Editing a minibinder against a putative thiamine-phosphate pyrophosphorylase

The target is a putative thiamine-phosphate pyrophosphorylase from Bacteroidales.

Target sequence: MLRIAITTHHIHPREPQIITSLLRDGWTYVHLRHPDASLRDIQNIIEAIPQKYHSRIKLHGHFELVHSFNLGGLHLNSRCPTPPVGYSDKLSRSCHTPQELSQATGLEYATLSPVYPSISKPGYLPVLTTDQIISALAEAKVPVVALGGVTPDKESELMHMGFAGYACLGSVWQQFSDK

Starting binder: MEKLILEKAESFVVKVLFAMKENLDELKKLNVKERMEKVMKFGKEIAEKEGFKLNEKKFEKVYKPYVASEDPEKSLRIAMDDYFDIIEELAKQQ

Computed backbone of the complex, before any changes:
């Protein structure tokens, strides 16, 4: 399965070292996601990561950096919905509904979020039931990565539902927190 | 205990986002102050139903970026992409 780690909103003081260790430990991609960071902040993080790992880093913003580094691709999102002109390589995109998934084409993968609030409390969340997720995965035209409440111990459950991978944010970064 | 607090934060955030989505046409007609007041009302009602007292100052700080823009529909889409960040910020309060 695709194993994806997504950075937290704020830049960790040791973030380049942490990203390097995650990629060394076999995470498929790290999504470098800092919505409020400057171009220079993102550039500085990438420069501090060994060049051999750059092809496993995906950007959520400052897409022009694909011209400066050999990166793993771009994750399209509501802040940055389109790639740079002429870029058609490895793309991924955020999805939140079965309709968005059914229309997703030309992607390495799509993320579906949130997953675990929907699964854990079916009568409570109007977004998707477990059956609706399984149906949407069966109809998807691209690999689908689960996001939202995901921990690595849920890999077997996600695989049986038809996910091609999972993305972790909090469960990965807690082990590096000073608190 | 901490897992239960996080689960309550996830439930709360999702319900507020869907209340915003279901009322998007009305929110588009409101100014920023009125939008924040209406979203605060959603938060208070949802918190009451879930049996906890809303930290109104924290809620306003966390949600204000998603209601203060010229484009409420895009801001809601961004909030849905930021779903986990919103949960984490709310859950940090003990």
């Amino acid at each position: 399965m695709l194993r994806i780690a997504i950075t937290t909103h704020h830049i960790h003081p040791r973030e380049p070292q942490i990203i390097t260790s995650l990629l060394r430990d076999g995470w498929t991609y790290v999504h470098l996601r800092h919505p409020d960071a400057s171009l220079r902040d993102i550039q500085n993080i990438i420069e501090a990561i060994p060049q051999k790992y750059h092809s496993r880093i995906k950007l959520h913003g400052h897409f022009e950096l694909v011209h400066s580094f050999n990166l793993g691709g771009l994750h399209l999102n509501s802040r940055c919905p389109t790639p740079p002109v002429g870029y058609s390589d490895k793309l991924s995109r955020s999805c939140h509904t079965p309709q968005e998934l059914s229309q997703a084409t030309g992607l390495e993968y799509a993320t579906l979020s949130p997953v675990y609030p929907s699964i854990s409390k079916p009568g409570y969340l109007p977004v998707l039931t477990t059956d609706q997720i399984i149906s949407a995965l069966a109809e998807a035209k691209v690999p689908v990565v689960a996001l939202g409440g995901v921990t690595p111990d849920k890999e077997s459950e996600l695989m049986h539902m038809g996910f091609a991978g999972y993305a972790c944010l909090g469960s990965v970064w807690q082990q590096f927190s000073d608190k | 205990m901490e897992k239960l607090i996080l689960e309550k934060a996830e439930s709360f955030v999702v319900k507020v986002l869907f209340a915003m989505k279901e009322n998007l046409d009305e929110l588009k007609k409101l100014n920023v102050k009125e939008r924040m007041e209406k979203v605060m009302k959603f938060g208070k009602e949802i918190a009451e139903k879930e049996g906890f007292k809303l930290n109104e100052k924290k809620f306003e700080k966390v949600y204000k970026p998603y209601v203060a823009s010229e484009d409420p529909e895009k801001s809601l889409r961004i909030a849905m992409d930021d779903y986990f960040d919103i949960i984490e910020e709310l859950a940090k309060q003990q």

All structures and binding changes described here are computed predictions, not measurements.

Q: Binder D81, on helix 4, hydrogen-bonds to target S78 and H96. What does D to N at position 81 do?

A: The variant scores far below the start, with no reliable bound arrangement. Asparagine is nearly the same size but neutral, so the negative charge probably matters.

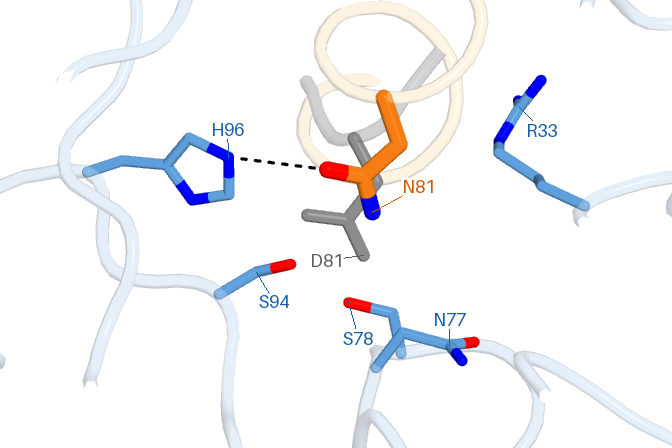
D to N at position 81 near target S78 and H96, with the old side chain gray, the new one orange and target residues blue. In every panel, a dashed line is a polar contact in that particular model; the discussion ignores those that don't recur across predictions.

Q: Binder F84 rests against target L169 and G170. How does F to D at position 84 fare?

A: It is predicted to strengthen binding and is carried forward. D84 touches target G148 and L169 and hydrogen-bonds to the G149 backbone. This glycine-rich loop likely suits a small hydrogen-bond acceptor, though contacts also shift elsewhere.

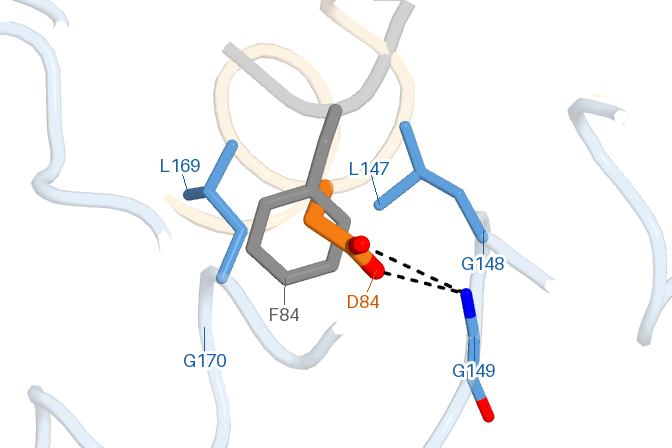
F to D at position 84, beside target G148, G149 and L169.

Q: Binder E10 now forms a salt bridge with target K121, while binder Y83 lies against target P114, P117 and G148. What follows from E to N at position 10 with Y to N at position 83?

A: The pair scores far below the best design so far and cannot be placed with confidence. Losing the aromatic ring may contribute, but the edits are not separated.

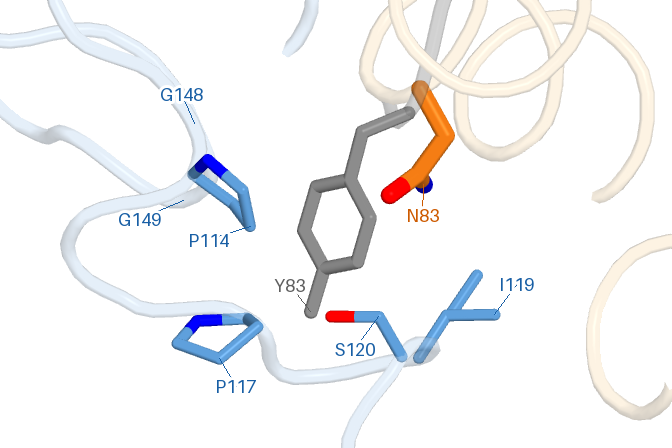
Y to N at position 83, near target P114, P117 and G148.

Q: Binder M80 touches target H96, P114 and V127, and binder D81 hydrogen-bonds to target S94, H96 and S113. What about M to F at position 80 with D to P at position 81?

A: Binding is predicted to weaken greatly, and no dependable complex emerges. Proline removes the carboxylate and may distort helix 4, although the bulky phenylalanine could share the blame.

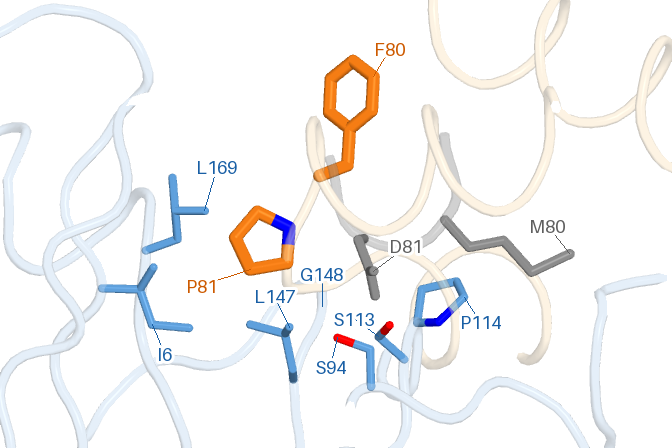
M to F at position 80 and D to P at position 81, overlaid on the earlier pose near target S94, S113 and P114.

Q: Binder D81 has those same serine and histidine partners. How does D to Q at position 81 compare?

A: It scores far below the best design so far, its placement uncertain. As with asparagine, a neutral amide seems a poor substitute for the carboxylate.

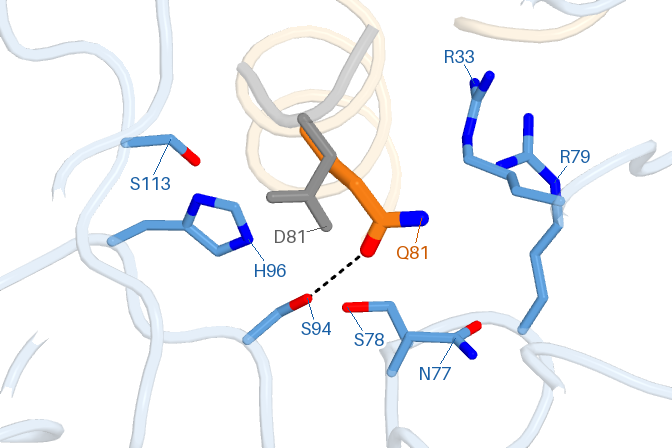
D to Q at position 81, among target S94, H96 and S113.

Q: What happens when D to F at position 81 replaces the side chain bonded to target S94, H96 and S113?

A: The edit is predicted to weaken binding sharply, leaving no trustworthy pose. A large nonpolar ring cannot supply those hydrogen bonds and probably crowds the site.

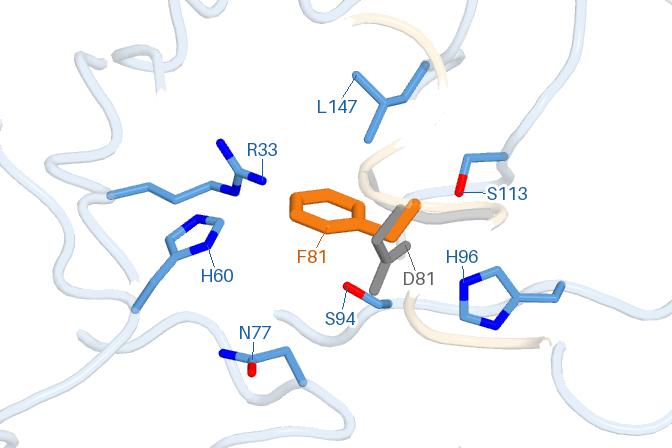
D to F at position 81, overlaid on the earlier pose near target S94, H96 and S113.

Q: Binder I78 leans on target S78 and R79, and binder D84 bonds to the target's G149 backbone. What comes of I to S at position 78 with D to V at position 84?

A: The variant scores far below the best design so far, without a credible bound structure. Serine offers less packing surface and valine's side chain cannot hydrogen-bond, so either could be responsible.

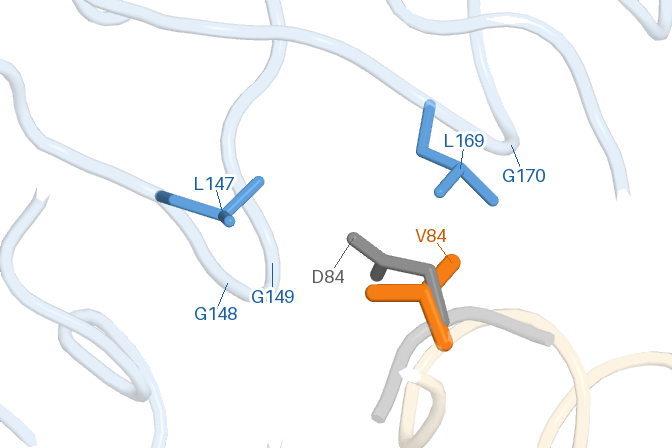
D to V at position 84, beside target G148, G149 and L169.

Q: Binder D81 bonds to target S94, H96 and S113, while binder D85 pairs with target R33 and touches L169. What is the effect of D to L at position 81 with D to N at position 85?

A: Together they are predicted to weaken binding greatly, and the new contacts are uncertain. Given the earlier variants, losing D81 might suffice, so this says little about position 85.

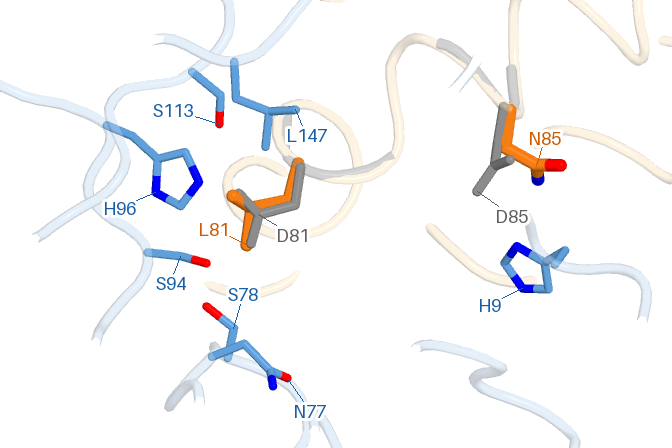
D to L at position 81 and D to N at position 85, overlaid on the earlier pose near target H9, S94 and H96.

Q: Binder V14 touches target P117, and binder D84 meets target G148, G149 and L169. How does V to M at position 14 with D to V at position 84 fare?

A: It scores far below the best design so far. The binder shifts, and its M14 reaches target P114, P117 and V127, while its V84 keeps only target L169. Losing the G149 bond, along with contacts elsewhere, plausibly outweighs the added packing.

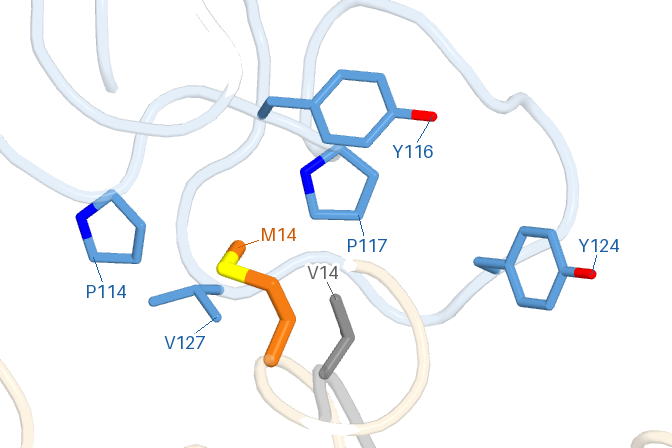
V to M at position 14, near target P114, P117 and V127.

Q: Binder E10 pairs with target K121, and binder F18 touches target L125. What follows from E to M at position 10 with F to M at position 18?

A: The variant scores far above the best design so far, and both edits are carried forward. Binder M10 lies against target Y116 and P117, and binder M18 against target V127. Flexible nonpolar side chains on helix 1 may fit this target loop better, though neither edit can be credited alone.

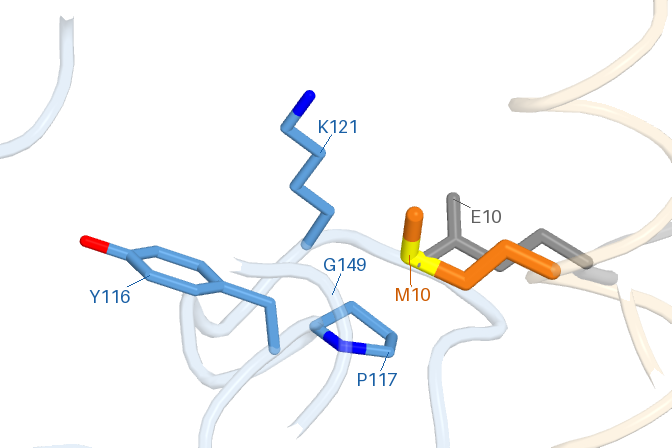
E to M at position 10, near target Y116, P117 and K121.

Q: Binder Y83 now nestles against target P114, Y116 and G148 and hydrogen-bonds to the Y116 backbone. What does Y to S at position 83 do?

A: It is predicted to weaken binding greatly. S83 only grazes target P114, and binder M10 loses target Y116. Serine keeps a hydroxyl but apparently lacks the reach and surface of the ring.

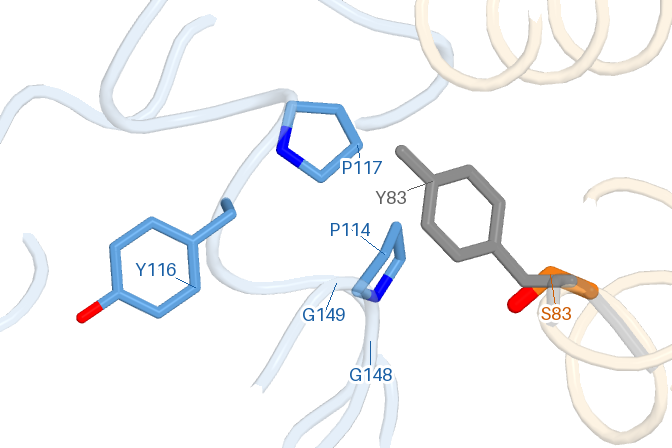
Y to S at position 83, near target P114, Y116 and G148.

Q: Binder M80 contacts target H96 and P114, and binder Y83 contacts target P114, Y116 and G148. What about M to R at position 80 with Y to I at position 83?

A: This pair scores far below the best design so far. R80 retains only target H96, and I83 only target P114. Reduced packing and the lost bond to the target's Y116 backbone probably both contribute.

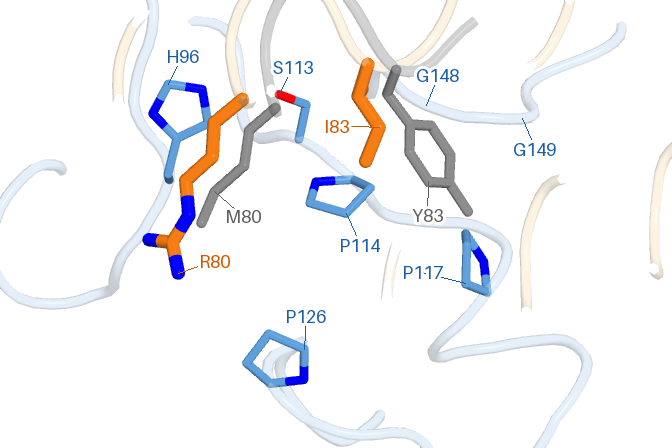
M to R at position 80 and Y to I at position 83, near target H96 and P114.

Q: Binder M10 covers target Y116 and P117, and binder Y83 also engages Y116. How does M to E at position 10 with Y to P at position 83 compare?

A: Binding is predicted to weaken sharply, with no convincing placement. Both side chains that met target Y116 are gone, and proline may also disturb helix 4.

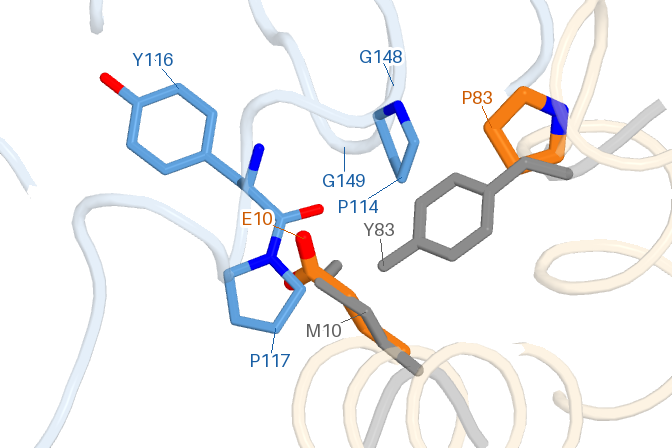
M to E at position 10 and Y to P at position 83, near target Y116 and P117.

Q: Binder M80 and Y83 share target P114, and Y83 bonds to the target's Y116 backbone. What comes of M to R at position 80 with Y to R at position 83?

A: The variant scores far below the best design so far. Binder R80 gains a salt bridge to target E100 and binder R83 keeps the backbone bond, but helix 1 loses its packing against target Y116 and P117. New polar contacts seemingly cannot repay the lost nonpolar fit.

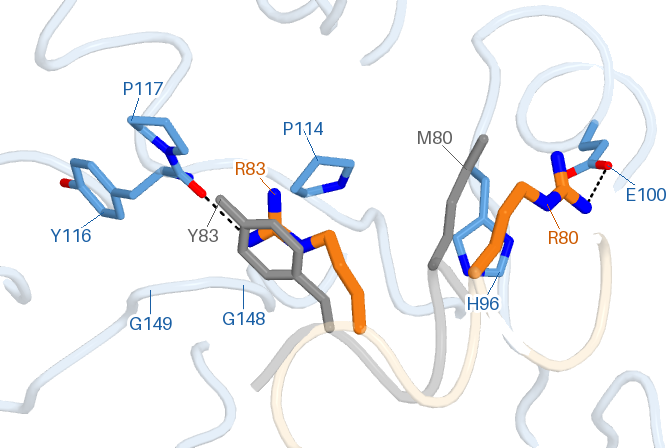
M to R at position 80 and Y to R at position 83, near target H96, E100 and Y116.

Q: With binder M80 resting on target H96 and P114, what does M to R at position 80 do alone?

A: It is predicted to weaken binding, though less severely than when Y83 also changes. R80 keeps target H96 but loses P114, whose nonpolar ring likely prefers methionine.

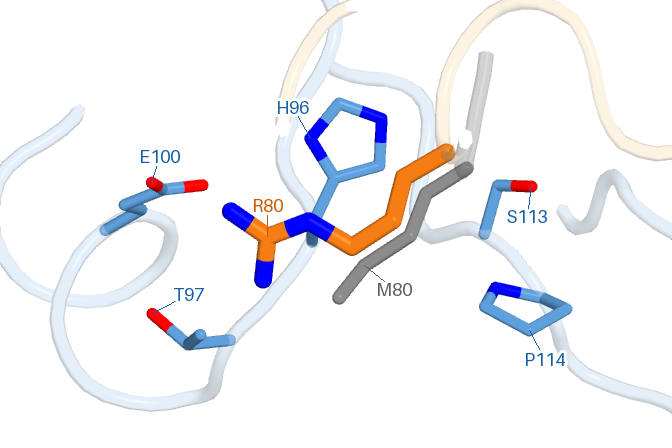
M to R at position 80, near target H96, E100 and P114.

Q: Binder D82 forms salt bridges with target R33 and R79, while binder D85 pairs with R33 and bonds to the target's H9 backbone. What follows from D to R at position 82 with D to F at position 85?

A: The variant scores far below the best design so far, and its bound position is unresolved. Removing both acids and putting a positive charge near the target's arginines probably turns attraction into repulsion.

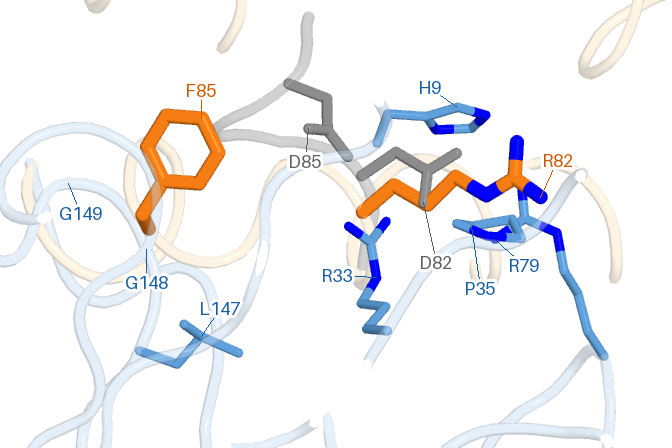
D to R at position 82 and D to F at position 85, overlaid on the earlier pose near target H9, R33 and R79.

The overall best design carries E to M at position 10, F to M at position 18 and F to D at position 84. It scores far above the start, with a confidently predicted interface.

Final binder: MEKLILEKAMSFVVKVLMAMKENLDELKKLNVKERMEKVMKFGKEIAEKEGFKLNEKKFEKVYKPYVASEDPEKSLRIAMDDYDDIIEELAKQQ

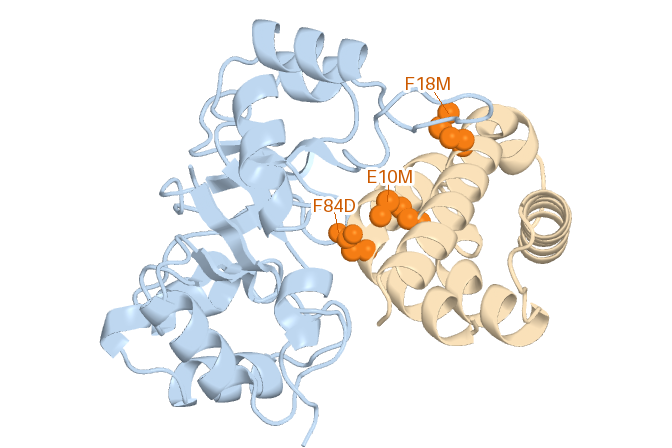
The final complex, with the target pale blue, the binder pale orange and side chains that differ from the start as orange spheres.

The predictions favor an acidic face on binder helix 4: D81 for target H96, D82 for target R33 and R79, D84 for the target's G149 backbone, and D85 for target R33 and H9. Single edits support aspartate at positions 81 and 84, whereas positions 82 and 85 change only in combinations.

They also favor nonpolar packing around those acids. Binder Y83 offers a ring and a hydrogen bond to the target loop holding P114 and Y116, binder M80 covers target H96 and P114, and binder I78 meets target S78 and R79. On helix 1, M10, V14 and M18 lie along target Y116, P117 and V127. The predictions argue against neutral replacements for binder D81, shrinking Y83 and arginine at position 80. From paired edits only, they also discourage valine at position 84, proline within helix 4 and removing the acids that face the target's arginines.